Substitutions in a minibinder against a phage tail assembly chaperone

The target is a phage tail assembly chaperone from the Bacillus subtilis group.

Target sequence: MAVRKIEIKKSYEEVEIGDSIYKIPFDDDSLKKYESFSKEYYAAVKKLEKVNVNNASDKQLEQLELENERLTKQAIEMFLGEGTYSHIYEQAGRSVFVVAEIVFSLLEVVEEKFQDFQNRGKKYYTK

Starting binder sequence: MKDSEKRRRQHRKKYLKLMLRRLIAQALIFQAYINGNFEEAREVKEKFDFDQINKEFEELEEEIEEE

Co-folded model of the target and the binder:
């Protein structure tokens, strides 16, 4: 009985948020999507940064609020899947601020996974 | 413009500035993680003190409720 078990490590991480369990995929196609999204997300945020809030009109302030909500939803659904934001928003007490804290927690999961990739031999998980 | 409307408008602007600071930090951290630059991500976390940002949000909400 000399059969060795070689475990295949998962290409996803599971997170519990509120009453639900979500999967964050780390397969090659998803990693490519994350890279593209990070550039788009940064570009959108840089556009908002150009707005001088102290001198902004009420319409500009409203657009900043709408864009903040859109970007927060986009980040949630990029990692957790399309259609996942509304349930998380409701459990966050309908607070975009609380959902944005969840986005930060998701980024910590992503960090841990990417560090794990780097430590196990970067050539297998090219980025 | 009434004083109460002026205060609400100022509170809205403070709230938006805090939101923008957090968004900028998150975008920088996200890019750093994707690029494998974890030292850069750590430096961003230090510069953008998230505990302080959250504290400022809480203080602002208290100011709004008191008015």

All structures and binding effects here are computed, and only experiments could confirm them.

Step 1. Q: In the binder's first helix, R9 forms a salt bridge with target D58 and a hydrogen bond to the A56 backbone, while A27 sits against target Y41, Y42 and V45. How does R9I/A27L compare with the reference, the best design so far and initially the starting binder?

A: It is predicted to bind far more weakly and is dropped. No reliable bound structure emerges, so the cause is uncertain. Isoleucine cannot make arginine's polar contacts, and leucine may be too big for alanine's place.

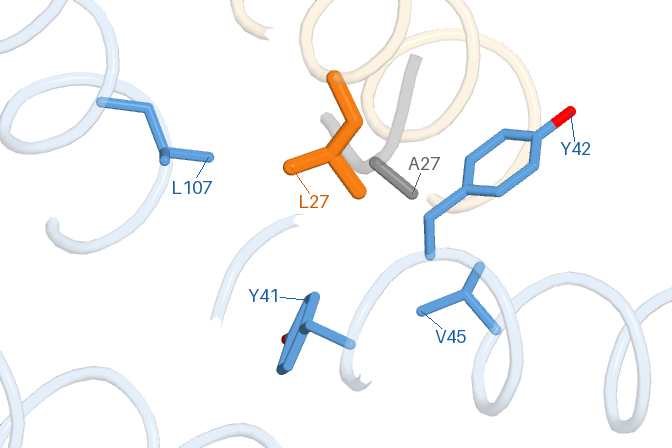
A27L near target Y41, Y42 and V45, with the old side chain gray, the new one orange and target residues blue. The close-ups each come from a single predicted structure, whose polar contacts are dashed; some don't hold up in repeat predictions, and the text doesn't count them.

Step 2. Q: On the same helix, L20 touches target L48, and Q31 touches target S38 and Y42. What does L20F/Q31N do?

A: Predicted binding hardly moves, and the reference stays. F20 adds target V53 and L64, while the shorter N31 only grazes S38. A gain may offset a loss, or neither may matter much.

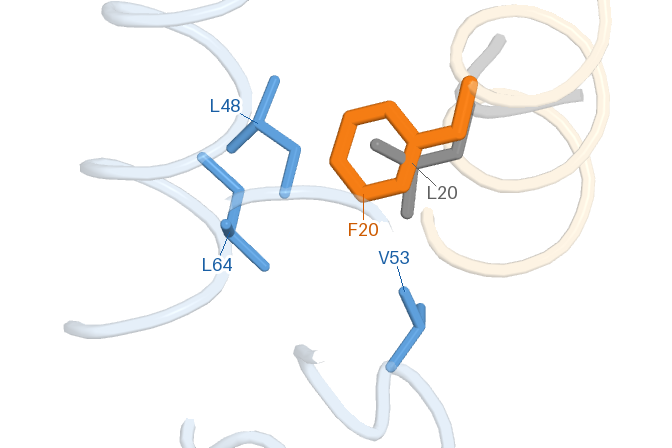
L20F with target L48, V53 and L64.

Step 3. Q: Binder L23 rests on target V45. What happens with L23F/Q31H, which also alters the contact with target S38 and Y42?

A: The variant is expected to be a weaker binder and is discarded. F23 reaches target Y41, V45, L48 and L71, while H31 retains only Y42. The phenyl ring may crowd its site despite the added contacts, though histidine could also be responsible.

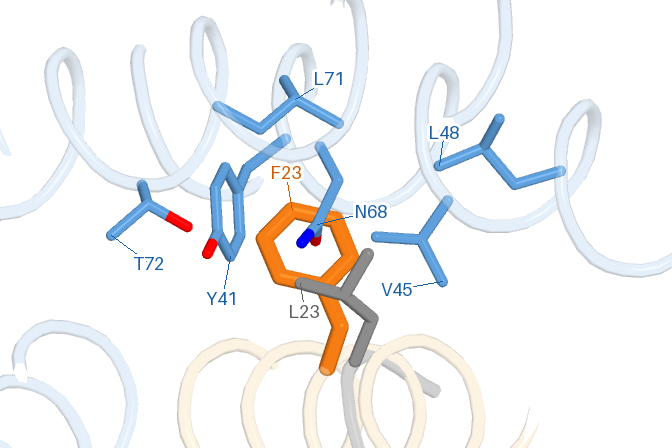
L23F with target Y41, V45, L48 and L71.

Step 4. Q: F38, in the binder's second helix, lies against target E111, F114, Q115 and Q118. How does L23M/F38Y fare, again replacing the leucine beside target V45?

A: Weaker binding is predicted, so the reference stands. M23 touches target V45, L48 and N68. Y38 hydrogen-bonds to target Q118 but leaves F114, and binder R9 loses its backbone hydrogen bond. A longer residue at 23 or the lost aromatic contact could explain the decline.

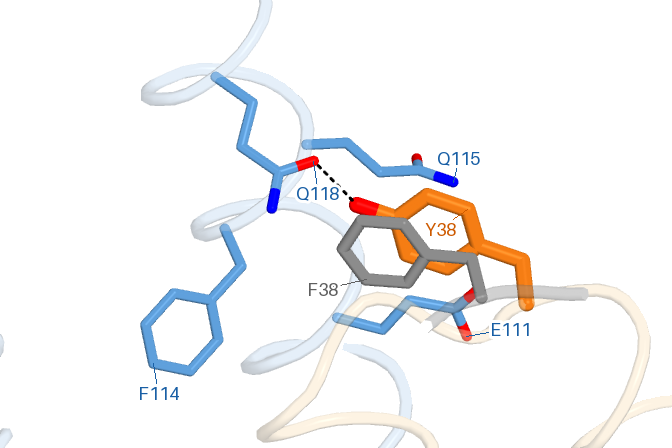
F38Y with target E111, F114, Q115 and Q118.

Step 5. Q: Binder R22 lies on target F97 and A100, and K45, in the second helix, forms a salt bridge with target E111. What is the effect of R22L/K45E?

A: This design is predicted to bind more tightly and becomes the reference. L22 keeps arginine's partners, and binder M19 gains target V96 and F97. E45 places a negative charge near target E111, which should be unfavorable. Leucine's better match to a nonpolar patch plausibly outweighs that, although the substitutions are not tested separately.

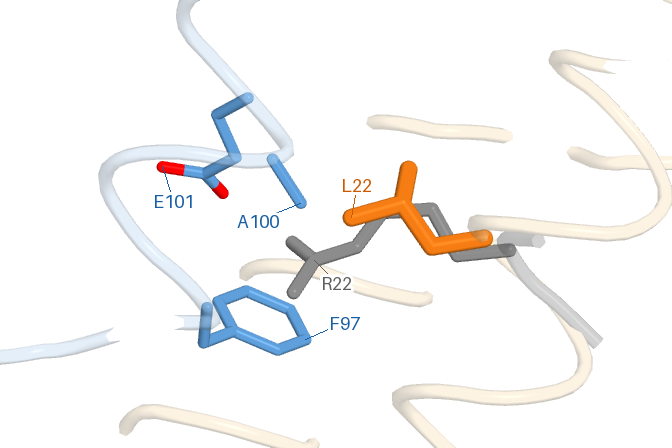
R22L with target F97, A100 and E101.

Step 6. Q: Binder I29 contacts target F104, and F57, in the third helix, contacts target F97. What follows from I29A/F57Y?

A: The prediction is essentially unchanged, and neither substitution is kept. A29 almost loses F104, while Y57 holds F97 and hydrogen-bonds to S95 in a target loop. The two effects may be small or may cancel.

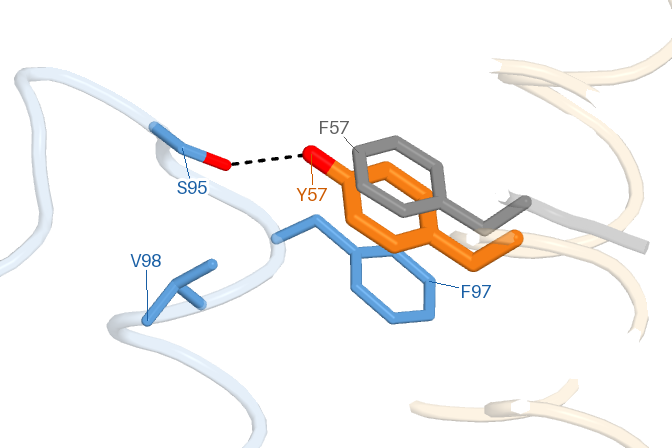
F57Y with target S95 and F97.

Step 7. Q: Binder Q26 now hydrogen-bonds to target Y41 and the A100 backbone, and touches V103, F104 and L107. Nearby I29 also meets target F104. How does Q26N/I29L compare?

A: It is expected to be a stronger binder, and both substitutions carry forward. N26 keeps target A100, F104 and L107 but gives up Y41 and V103, and L29 stays on F104. Binder M19 gains target A100, and L22 gains E101. The helix may seat more comfortably, but the contacts offer no clear explanation.

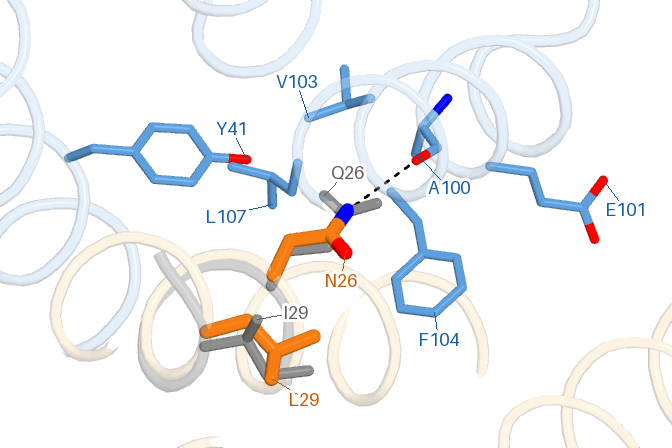
Q26N/I29L with target A100, F104 and L107.

Step 8. Q: What does N26I/F57Y do, replacing the binder's asparagine bonded to the target A100 backbone and its phenylalanine on target F97?

A: Predicted affinity stays level, leaving the reference in place. I26 trades the hydrogen bond for nonpolar contact with target A100, V103, F104 and L107, and Y57 again bonds to S95. Position 26 seems to accept either chemistry.

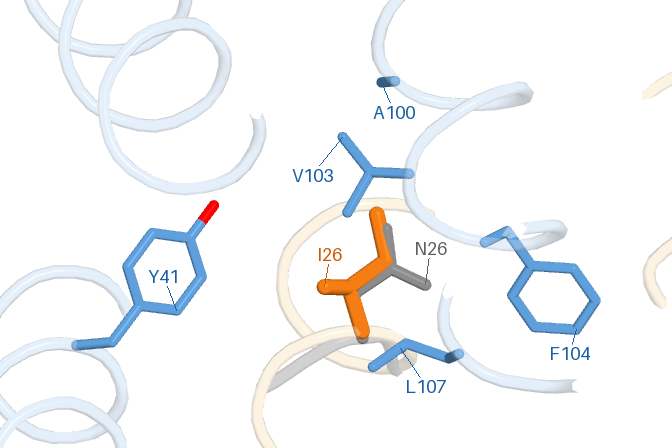
N26I with target A100, V103, F104 and L107.

Step 9. Q: Binder K13 touches target V53, N54 and L61 and hydrogen-bonds to the N54 backbone. L23 now touches target V45 and N68. What results from K13R/L23A?

A: No real change in binding is predicted, and the pair is set aside. R13 moves its hydrogen bonding to the target V53 and A56 backbones, while A23 retains only V45. Together with steps 3 and 4, this suggests that position 23 tolerates shrinking better than growing.

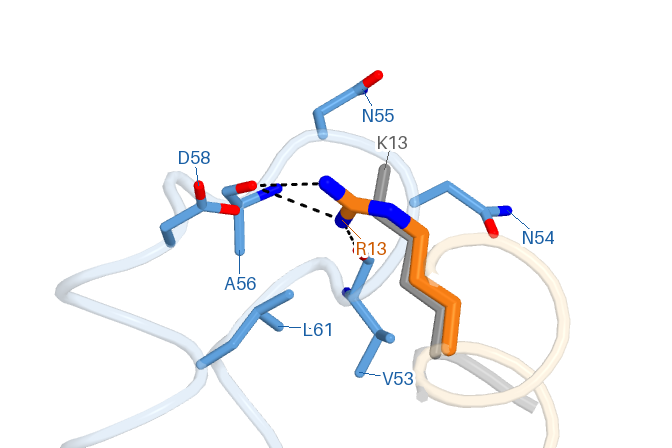
K13R with target V53, N54, A56 and L61.

Step 10. Q: Binder Y33 contacts target L107 and E111, hydrogen-bonding to the latter, and F50, in the third helix, lies on target F104. How does Y33L/F50Y perform?

A: Tighter binding is predicted, making this the new reference. L33 loses the hydrogen bond but adds target F114, binder L29 gains target L107, and Y50 stays on F104. More continuous nonpolar packing is a likely reason, though a contribution from Y50 cannot be excluded.

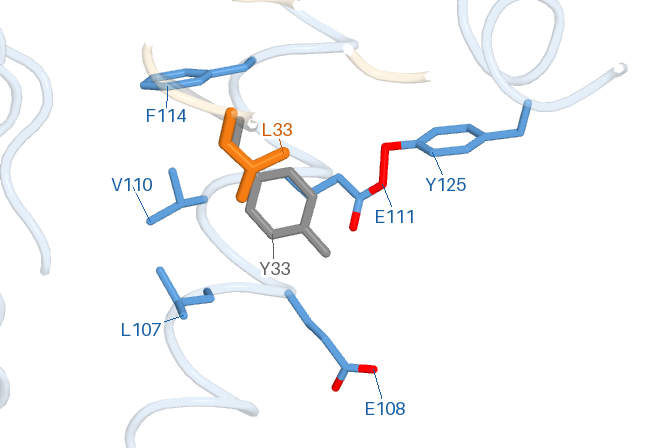
Y33L with target L107, E111 and F114.

Step 11. Q: Binder I24 touches target V45 and E49, and F38 now touches target F114, Q115, Q118 and Y125. What comes of I24T/F38W?

A: It is expected to bind about as well as the reference, which remains. T24 leaves target V45 and hydrogen-bonds to E49, while W38 leaves Y125 and hydrogen-bonds to Q118. The new bonds may simply repay the lost packing.

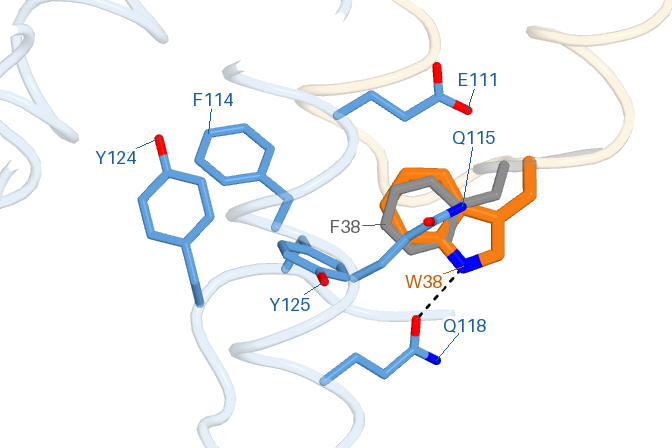
F38W with target F114, Q115, Q118 and Y125.

Step 12. Q: Binder L20 meets target L48, and L33 meets target L107, E111 and F114. What does L20S/L33I change?

A: Very little in predicted strength, so it is not adopted. S20 merely brushes target E49, while I33 keeps leucine's partners and adds V110. Since phenylalanine is also tolerated in step 2, position 20 probably contributes little.

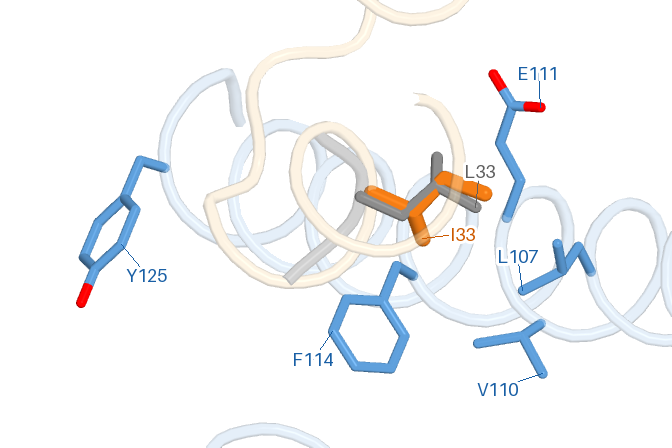
L33I with target L107, V110, E111 and F114.

Step 13. Q: Binder R9 pairs with target D58 and the A56 backbone. I34, near the end of the first helix, touches target Y34, E35 and F114. What is predicted for R9E/I34T?

A: Binding is computed to be similar, and the reference is retained. E9 makes no lasting contact, but binder R12 takes over the salt bridge to target D58. T34 exchanges target F114 for a hydrogen bond to S38. R9 thus looks replaceable, which casts suspicion on A27L in step 1.

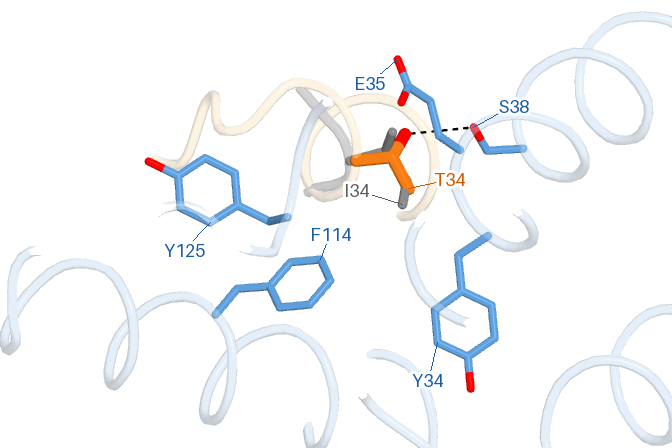
I34T with target Y34, E35, S38 and F114.

Step 14. Q: Binder N37 sits in a loop with no stable target contact, just beyond I34 and its target partners Y34, E35 and F114. How does I34L/N37D compare?

A: The two designs are predicted to bind alike, so nothing carries forward. L34 keeps the same partners and D37 stays clear of the target, which probably explains the lack of effect.

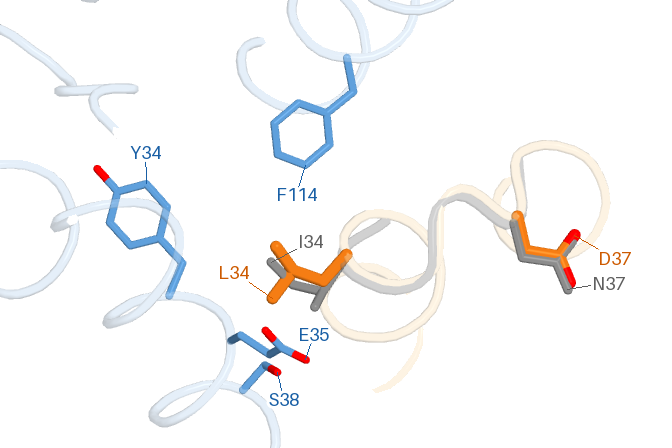
I34L/N37D with target Y34, E35 and F114.

Step 15. Q: What happens with L20V/A27M, replacing the binder's leucine on target L48 and its alanine against target Y41, Y42 and V45?

A: The design is predicted to bind more weakly and is dropped. V20 shifts to target L64, and M27 extends to K46. Binder L23 and I24 lose target V45, and L28 loses Y42, suggesting that methionine props the helices apart. That fits step 1 and the tolerance seen at position 20.

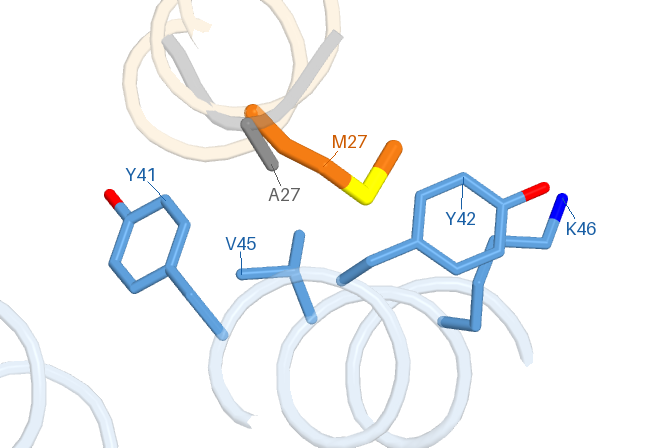
A27M with target Y41, Y42, V45 and K46.

Step 16. Q: Binder L16 lies among target L61, L64 and E65, and L28 rests on target Y42. What is the effect of L16F/L28F?

A: A weaker binder is expected, and the reference holds. F16 keeps target L64 but leaves L61 and E65 for L48, V53 and N68. F28 stays on target Y42, and binder I34 loses target F114. The ring at 16 may fit leucine's site poorly, though either substitution could be the cause.

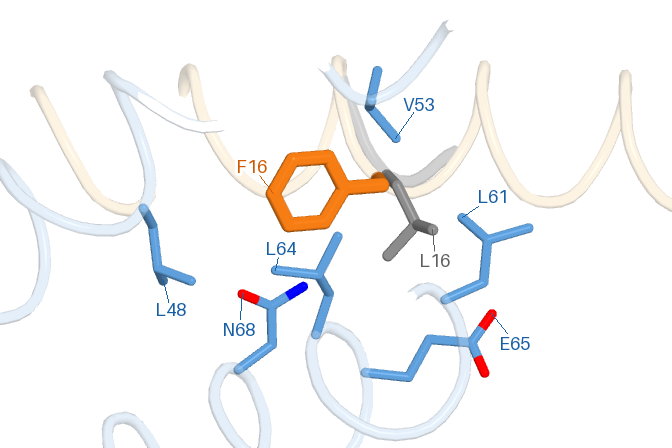
L16F with target L48, V53, L61, L64 and E65.

The best design is the reference from step 10. It carries R22L/Q26N/I29L/Y33L/K45E/F50Y and is predicted to bind far more tightly than the start, with a confidently modelled interface.

Final binder sequence: MKDSEKRRRQHRKKYLKLMLRLLIANALLFQALINGNFEEAREVEEKFDYDQINKEFEELEEEIEEE

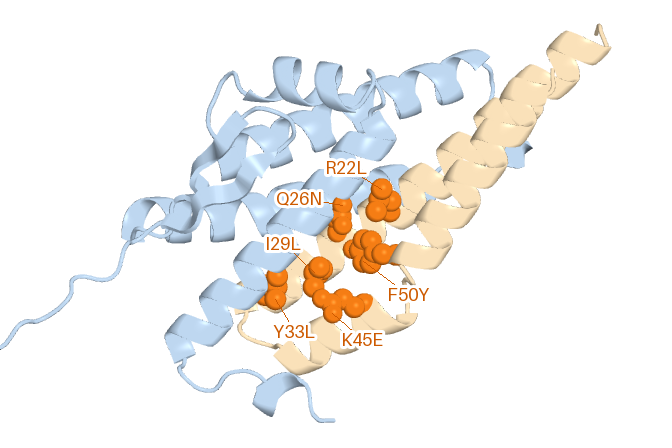
The final complex, with the target pale blue, the binder pale orange and side chains that differ from the start as orange spheres.

The predictions favor a long binder helix with a largely nonpolar face. They favor leucines at binder positions 22, 29 and 33 along target F97, A100, F104, L107 and F114, with a compact residue such as asparagine at 26. Binder F30, never varied, sits among target F37, F79 and L107, while aromatic residues at 38, 50 and 57 cover target F114, F104 and F97, respectively. On the other side, the predictions favor leucine at 16 against target L61 and L64, nothing larger than leucine at 23, and alanine at 27 against target Y41, Y42 and V45.

The main thing to avoid appears to be added bulk at binder positions 16, 23 and especially 27. Positions 9, 20 and 34 look more forgiving, and new side-chain hydrogen bonds to target S38, E49, S95 or Q118 bring no evident predicted gain. Because every substitution is tested with a partner, these preferences remain inferences.